A nanobody against a DUF1905 domain from Actinomycetota

The surface that this nanobody covered was a stretch of strands rich in aromatic side chains, bordered by loops carrying glycines, lysines and another exposed phenylalanine. It belonged to the target, a DUF1905 domain-containing protein from Actinomycetota. Nothing here was tested at the bench: the structures, and every gain or loss in binding, came from computation.

Target sequence: MSAVYSFDSELWEWTSKTSWFFLDVPESDADDIEERFGRSAAGFGSVRVEVTIGSSTWQTSIFPSKEKETYVLPVKKAIRTAEQLVAGSVARVELTVIID

Starting nanobody: QVQLVESGGGLVQPGGSLRLSCAASGFNLEDYDNYWVRQAPGKGPEWLSHMFTFFDETKYTDSVKGRFTISRDNAKNTLYLQMNSLKPDDTAVYYCVAIYPYDINKEYWGQGTQVTVSS

Co-folded model of the target and the binder:
Amino acid sequence: MSAVYSFDSELWEWTSKTSWFFLDVPESDADDIEERFGRSAAGFGSVRVEVTIGSSTWQTSIFPSKEKETYVLPVKKAIRTAEQLVAGSVARVELTVIID
Amino acid sequence: QVQLVESGGGLVQPGGSLRLSCAASGFNLEDYDNYWVRQAPGKGPEWLSHMFTFFDETKYTDSVKGRFTISRDNAKNTLYLQMNSLKPDDTAVYYCVAIYPYDINKEYWGQGTQVTVSS
Repeated sequence: MSAVYSFDSELWEWTSKTSWFFLDVPESDADDIEERFGRSAAGFGSVRVEVTIGSSTWQTSIFPSKEKETYVLPVKKAIRTAEQLVAGSVARVELTVIID
Repeated sequence: QVQLVESGGGLVQPGGSLRLSCAASGFNLEDYDNYWVRQAPGKGPEWLSHMFTFFDETKYTDSVKGRFTISRDNAKNTLYLQMNSLKPDDTAVYYCVAIYPYDINKEYWGQGTQVTVSS
């Protein structure tokens, strides 16, 4: 069984000791993901996913965020460089939940 | 080489305390999400606590909330679990887990340390 989600999201930067970059999962998609996959025994509500943006596909997790009240998707530098993404860029995301 | 090594387990009486340590080498724990997971005999893994890399957040499962505390010493590259008010139901092998938020194929587990709580 696979679940595929497609959406546009604006990349934003979180700065602490280092900078992290995230895309928000839209609330309706996040609600569906949480209902179907959020009660797994692993990961404290994080959900393992395969993500495609432009020509890049990689595997990561989405994480529940209290501040954003949704899942957030971290985007590593290699992907940001390959897809020319910076904070404020809007990315078209295809996200597939990984079921083990 | 990447390695996580747990220590500090042992036999303890109910109501007692233990502090588990997890020393990491080959990578910096502060760049990873850090977890404590336990597995009791005949049961599946129970994810107890999570130290989130980028939001300064920690989470606990209800069964340990208020009794267990996760912490990390970045200078020693070591994760800790302070366990207080231990109960026989806490008897399990305890594992340290590190998962890279950007790449789930970078998931590392220690070999585990046994905690036994009995009279």

Residues were numbered sequentially along each chain, without an antibody numbering scheme. At the start, the binder's CDR2 laid F54 and F55 against a target patch formed by W12, W14, W20 and F22. In CDR3, P101 and Y102 met the target around W20 and P74, while I104 and E107 reached the target's R48. The binder's H50, K59 and T61 gathered around the target's F44. A script chose the mutations, all in the binder, and each design was built on and compared with the best so far, which we call the working design.

1. The first mutation was Y102I, in CDR3, where the tyrosine had rested against the target's W20, P74, V75 and K76. Predicted affinity fell sharply. The variant could not be placed on the target with confidence, so there were no new contacts to read. Isoleucine is hydrophobic but short and branched, and it probably could not cover the surface that a flat ring had spanned.

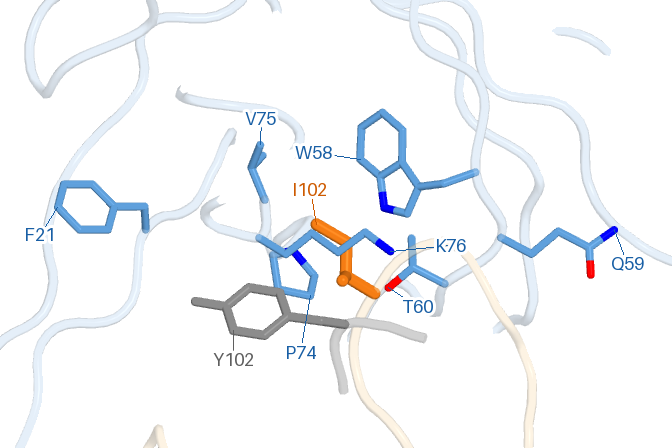
Y102I, laid onto the earlier design's pose near the target's P74, V75 and K76, with the old side chain gray, the new one orange and target residues blue. Each close-up shows one of several predicted models, with close polar atoms joined by dashes; only those that persist from model to model count as bonds in the text.

2. Y102M put a long, flexible side chain in place of the same ring, on the target's W20 and the stretch from P74 to K76. This design was a poorer predicted binder, though the drop was smaller than with isoleucine. Again no reliable pose emerged. Together, the two single mutations suggested that hydrophobicity alone was not enough at this position.

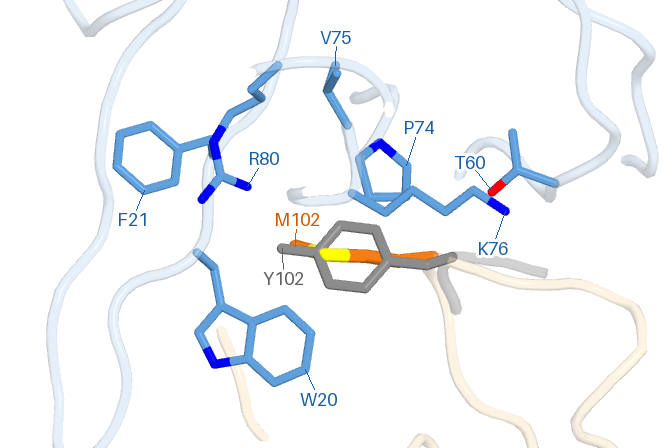
Y102M beside the target's W20, P74, V75 and K76.

3. D31E and D33N in CDR1 came together with F52M in CDR2. The binder's D31 had grazed the target's W20, while D33 and F52 both lay on the target's F63. The combination was predicted to strengthen binding greatly, and it became the working design. E31 still only brushed W20, N33 touched F63 lightly, and M52 kept the packing on F63; the binder's D56 also settled against the target's W14. Removing a negative charge beside an aromatic ring may have helped, as may the pliability of methionine, but the mutations were not separated.

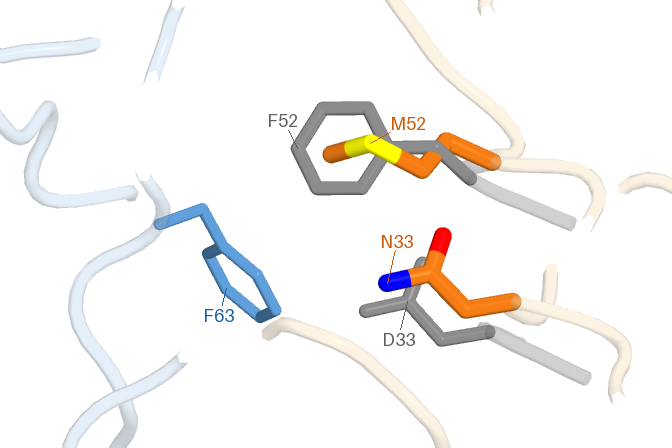
F52M and D33N around the target's F63.

4. Next came N33Y with P101V. The asparagine had been in slight contact with the target's F63, and the CDR3 proline had packed against the target's W20 and F63 while making a backbone hydrogen bond to its T60. The result was a much poorer predicted binder. Y33 now lay on F63, and V101 kept W20 and the hydrogen bond, but both V101 and the binder's F54 lost F63. The tyrosine may have crowded its neighbors, or the loop may have needed proline's rigidity.

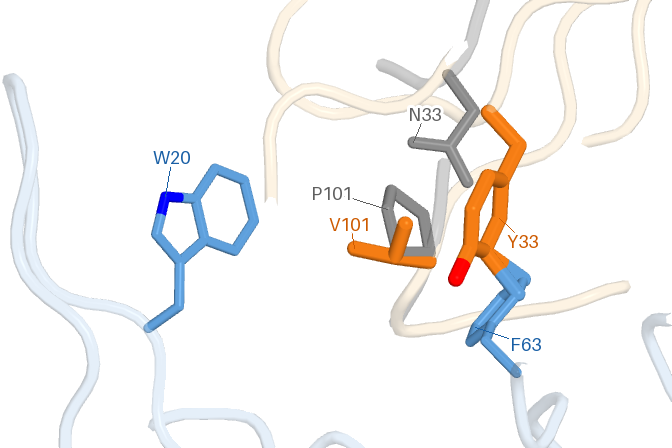
P101V and N33Y with the target's W20 and F63.

5. This design combined T53Y, D103N and I104D. The binder's T53 had touched the target's W20, D103 had skimmed the target's Q59 and T60, and I104 had lain across the target's R48, Q59, T60 and S61. Predicted affinity fell. Y53 stayed on W20, N103 made no lasting contact, and D104 formed a salt bridge with R48 and kept T60 but gave up Q59 and S61. An exposed ion pair competes with water, so it may have been a poor trade for broad hydrophobic packing, although the other mutations could have contributed.

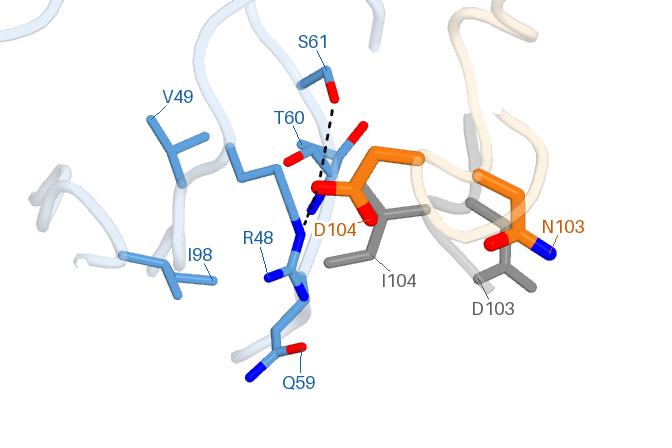
I104D and D103N near the target's R48, Q59, T60 and S61.

6. P101L, Y102R and I104L all fell in CDR3, at residues that between them had covered the target's W20, F63, P74 to K76, R48 and Q59 to S61. They were predicted to weaken binding severely, and the complex had no dependable pose. The loop had lost both its proline and its tyrosine ring, and had gained a positive charge where it had faced the target's K76. Any of these could have been responsible.

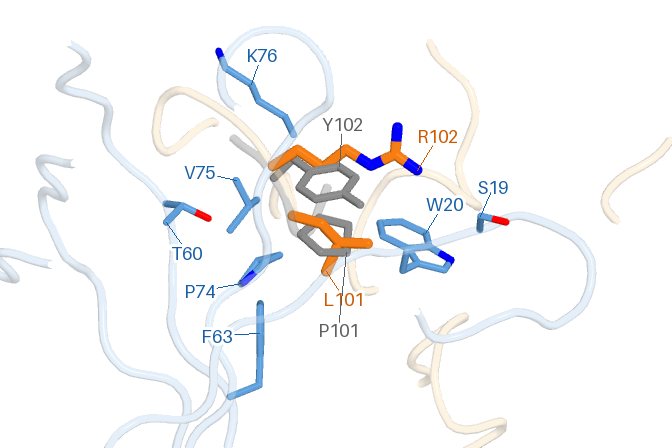
Y102R and P101L among the target's W20, F63, P74 and K76.

7. T53A, I99A and Y102N made each side chain smaller. The binder's T53 and Y102 had shared the target's W20, with Y102 also covering P74 to K76, while I99 had no consistent partner on the target. Predicted affinity dropped steeply, and the binder's placement was uncertain. Given the single mutations at 102, loss of the ring was the leading suspect.

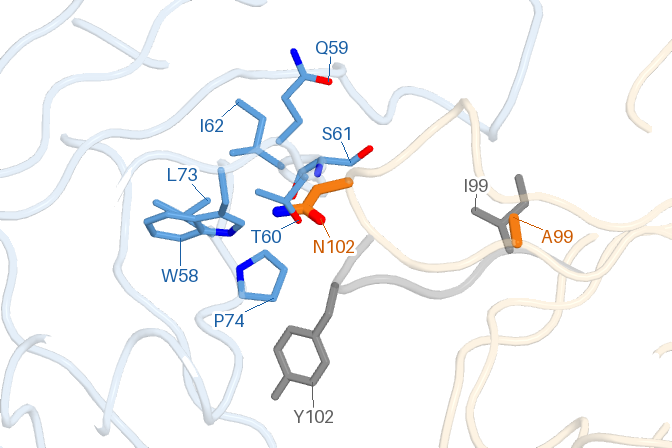
Y102N and I99A, laid onto the earlier design's pose, near the target's T60, S61 and P74.

8. H50S and F54Y were both in CDR2. The histidine had leaned on the target's F44, and the phenylalanine on the target's W14, W20, F22 and F63. Predicted binding was essentially unchanged, and the working design stayed as it was. S50 still reached F44, while Y54 kept W14, W20 and F22 and exchanged F63 for the target's V72. The patch appeared to accept either ring, and the histidine seemed dispensable, unless opposing effects had cancelled.

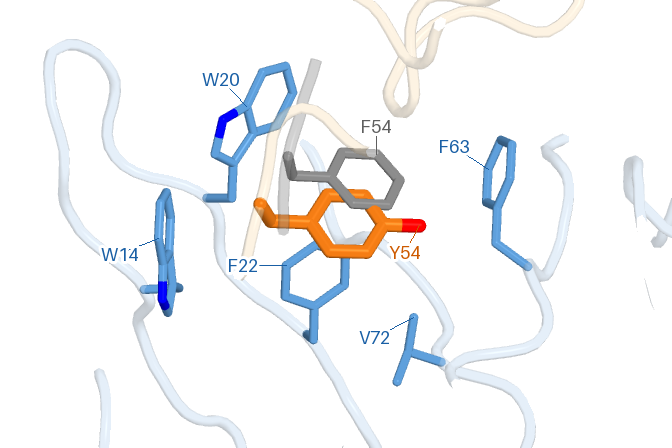
F54Y among the target's W14, W20, F22, F63 and V72.

9. T53R and Y102D put charges at two positions that had touched the target's W20, the tyrosine also lying along P74, V75 and K76. This was a far poorer predicted binder. R53 remained on W20, but D102 held only P74 and K76, and the binder's D56 came off the target's W14. A carboxylate near a lysine might look attractive, yet no salt bridge appeared, and the short side chain probably left uncovered much of what the ring had buried.

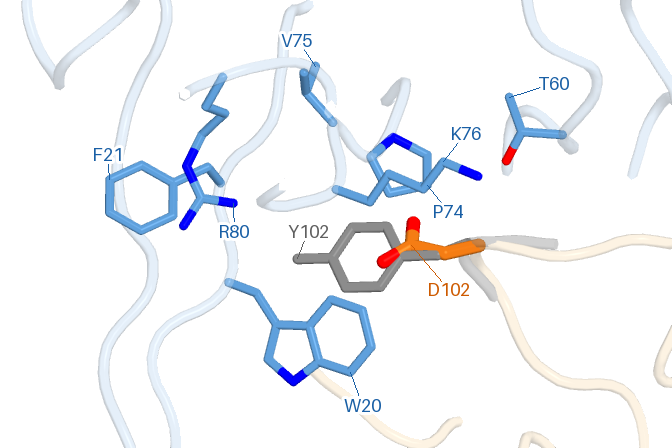
Y102D with the target's W20, P74, V75 and K76.

10. In N33L, D56F and E57D, the old residues had respectively grazed the target's F63, packed on its W14 and brushed its K66. The set was predicted to weaken binding. L33 lay on F63 and F56 on W14, while D57 had no steady partner. Meanwhile the binder's M52 lost F63, and its framework W47 lost the target's A42 and F44. The added hydrophobic bulk may have displaced existing contacts as much as it supplied new ones.

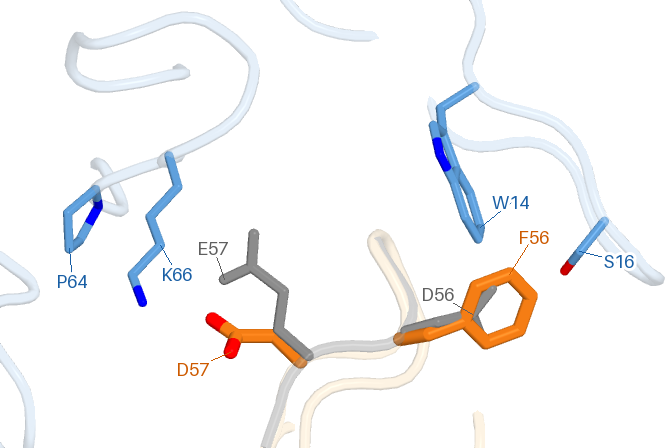
D56F and E57D near the target's W14 and K66.

11. P101S was paired with Y102D, replacing the CDR3 residues that had lain on the target's W20, F63 and P74 to K76. Predicted affinity fell a long way, and no trustworthy pose was found. Small polar side chains were presumably ill suited to this largely nonpolar surface, and serine would also have loosened the loop.

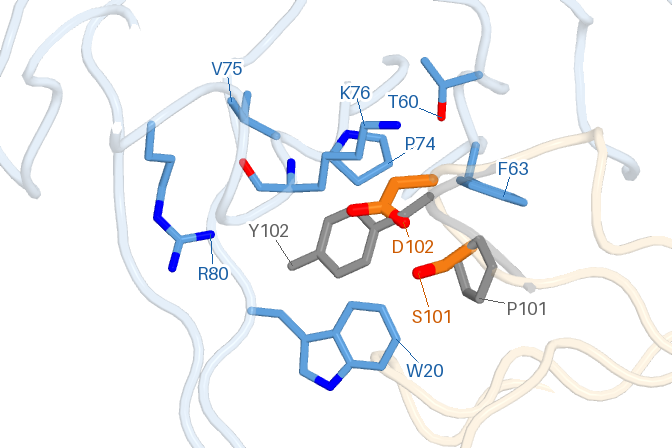
Y102D and P101S beside the target's W20, F63, P74 and K76.

12. E31D restored the starting residue, alongside N33T and T53A. The binder's E31 and N33 had made glancing contact with the target's W20 and F63 respectively, and T53 had packed on W20. The design was a poorer predicted binder. Each new residue kept much the same contact, while the binder's Y35 and W47 shifted along the target loop from R39 to G45. The contacts offered no clear explanation.

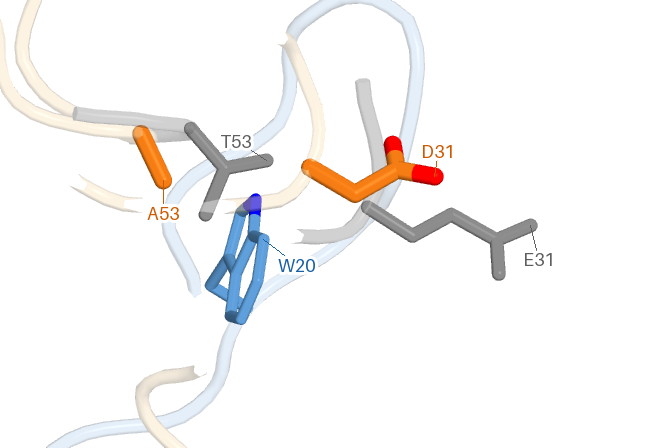
T53A and E31D beside the target's W20.

13. P101I and D103Y changed the proline on the target's W20 and F63 and the aspartate at the edge of its Q59 and T60. The pair was predicted to weaken binding. I101 reproduced the proline's contacts, including the backbone hydrogen bond to T60, and Y103 hardly engaged the target. The binder's E57 gained hydrogen bonds, but M52 left the target's F63 and D56 left its W14. Proline may have mattered for loop shape as well as packing, though its effect was not isolated.

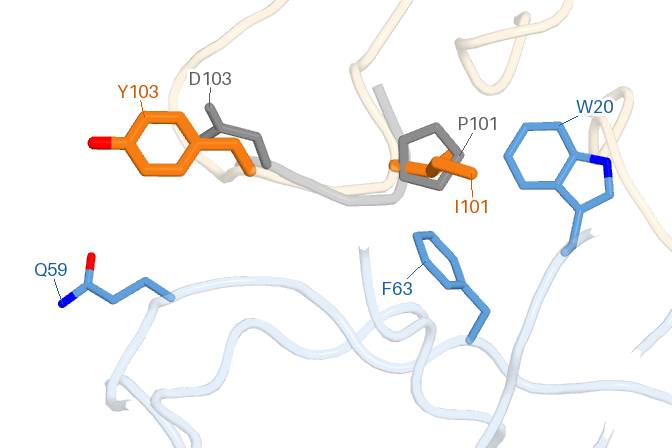
P101I and D103Y with the target's W20, Q59 and F63.

14. N33D returned the charge to the position bordering the target's F63, while I104M replaced the isoleucine on the target's R48 and Q59 to S61. Predicted affinity fell heavily. D33 touched F63 only lightly, M104 lost S61, and the binder's M52 and D56 again came away from F63 and W14. This fitted the idea that a charge at 33 was unfavorable, but the floppier side chain at 104 could equally have been costly.

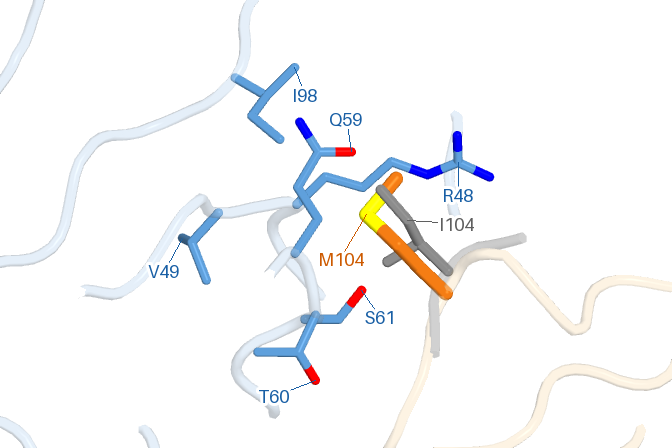
I104M against the target's R48, Q59, T60 and S61.

15. T53A and Y102N were tried again, now with N105H. The binder's T53 and Y102 had packed on the target's W20, the latter also on P74 to K76, and N105 had no regular contact. The design was a much poorer predicted binder and lacked a credible pose. With a different third mutation the result was the same as in design 7, pointing to the shared pair and most plausibly to the missing ring.

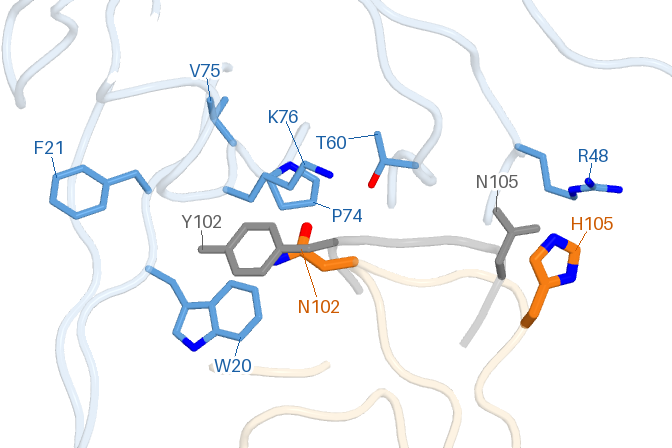
Y102N and N105H, with the target's W20, R48, P74 and K76.

16. N33H, on its own, replaced the asparagine that just reached the target's F63. Predicted affinity fell. The histidine packed on F63, but the binder's M52 lost its hold there, as it had in the design containing L33. A larger residue at 33 seemed to compete with its neighbors for the same ring, so closer contact at one position did not make a better interface.

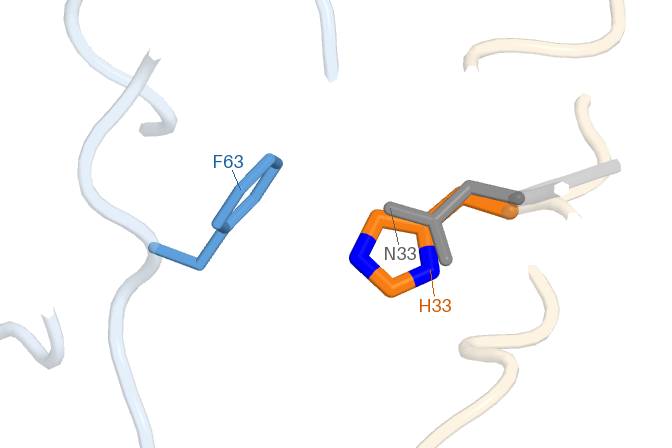
N33H next to the target's F63.

17. T53V and D56G altered the CDR2 residues lying on the target's W20 and W14, respectively. They were predicted to strengthen binding, and both were carried into the working design. V53 kept W20 and made a backbone hydrogen bond to W14, which G56 only grazed. The binder's F54 gained the target's S65 and V72 and left W20, while F55 moved from the target's F22 and V72 to E67. Valine is shaped like threonine without the hydroxyl, and glycine eases tight turns, so either could have helped the loop settle.

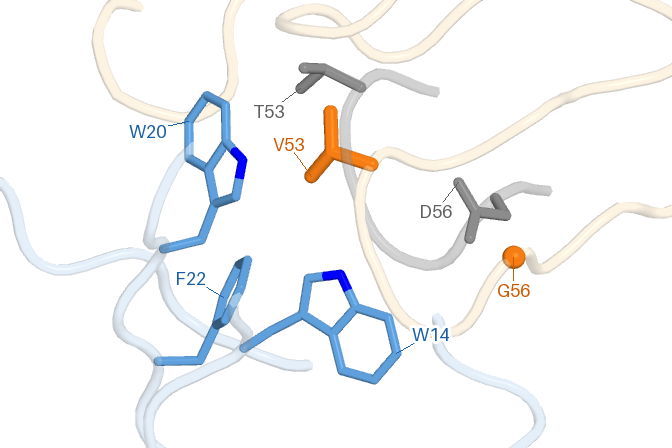
T53V and D56G near the target's W14, W20 and F22.

18. Y35I and F54I exchanged rings for branched side chains. The binder's Y35 had scarcely met the target's F63, whereas F54 had lain among the target's W14, F22, F63, S65 and V72. This made a poorer predicted binder. I35 had no stable contact, and I54 kept F22 and V72 and reached the target's W12, but lost W14, F63 and S65. The binder's V53 also lost its hydrogen bond, and its E57 sat near the like-charged E67 of the target. Since tyrosine had been tolerated at 54, an aromatic ring probably suited that site, though Y35I may have shared the cost.

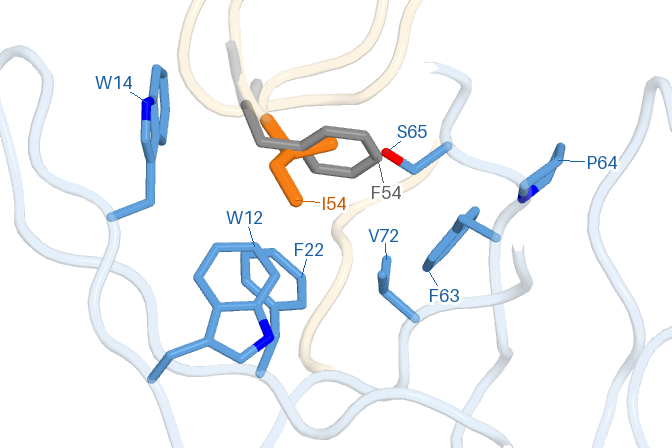
F54I among the target's W12, W14, F22, F63 and V72.

19. Y102W replaced the tyrosine that packed on the target's W20, P74, V75 and K76 and, in this working design, hydrogen-bonded to the backbone of the target's F21. Predicted affinity rose sharply, and the mutation was kept. Tryptophan packed on the same residues without that hydrogen bond. Elsewhere, the binder's Y35 gained a hydrogen bond to the backbone of the target's G45, and V53 lost its bond to W14. The broader ring probably covered the site more fully, which agreed with the losses in every design that had a nonaromatic residue here.

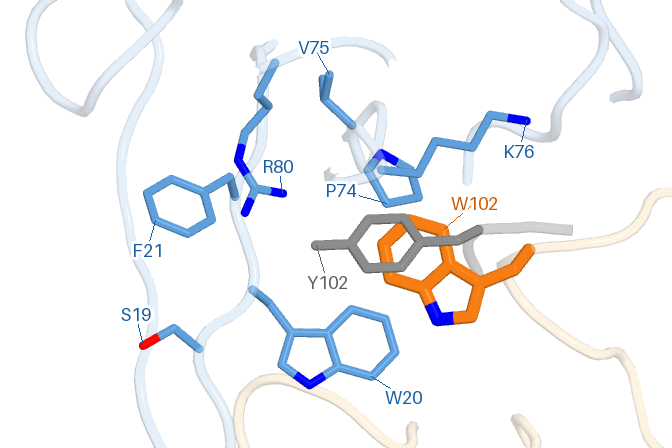
Y102W with the target's W20, F21, P74, V75 and K76.

Design 19 was the best overall. It carried D31E, D33N, F52M, T53V, D56G and Y102W, had a confidently modelled interface, and was a far better predicted binder than the starting nanobody.

Final nanobody: QVQLVESGGGLVQPGGSLRLSCAASGFNLEEYNNYWVRQAPGKGPEWLSHMMVFFGETKYTDSVKGRFTISRDNAKNTLYLQMNSLKPDDTAVYYCVAIYPWDINKEYWGQGTQVTVSS

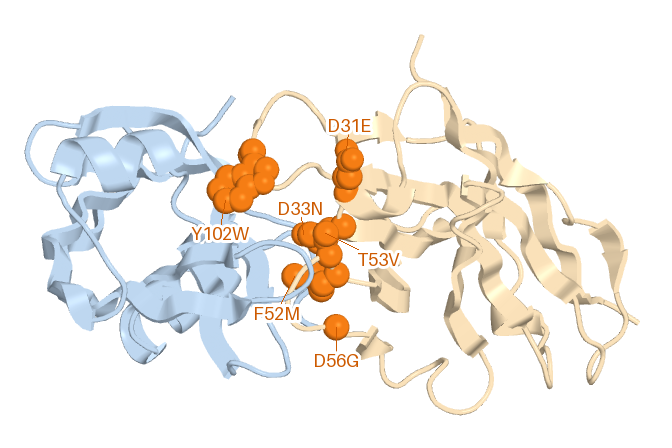
The whole final complex, with the target pale blue, the binder pale orange and the side chains that differ from the start shown as orange spheres.

What the predictions favored most clearly was a large aromatic side chain at binder position 102, against the target's W20 and P74 to K76. Tryptophan did better than tyrosine, while aliphatic residues did worse, as did every design with a small polar or charged residue there. The other main contact was the binder's F54 and F55 on the target's W12, W14, F22 and V72, with a ring apparently preferred at 54. Valine at 53 and glycine at 56 were favored as a pair.

Around the target's F63, the predictions favored a modest, neutral asparagine at binder position 33 beside methionine at 52. Designs with bulk or a negative charge at 33 fared worse. P101 on the target's W20 and F63, and I104 on its R48, Q59 and T60, were best left alone, although both were only ever changed in combination. The binder's Y35, W47, K59 and T61 covered the target loop around F44 and G45, where H50 appeared replaceable. Overall, the predictions favored well-fitted rings and nonpolar packing, and gave no support to trading them for an exposed salt bridge or to crowding more bulk onto F63.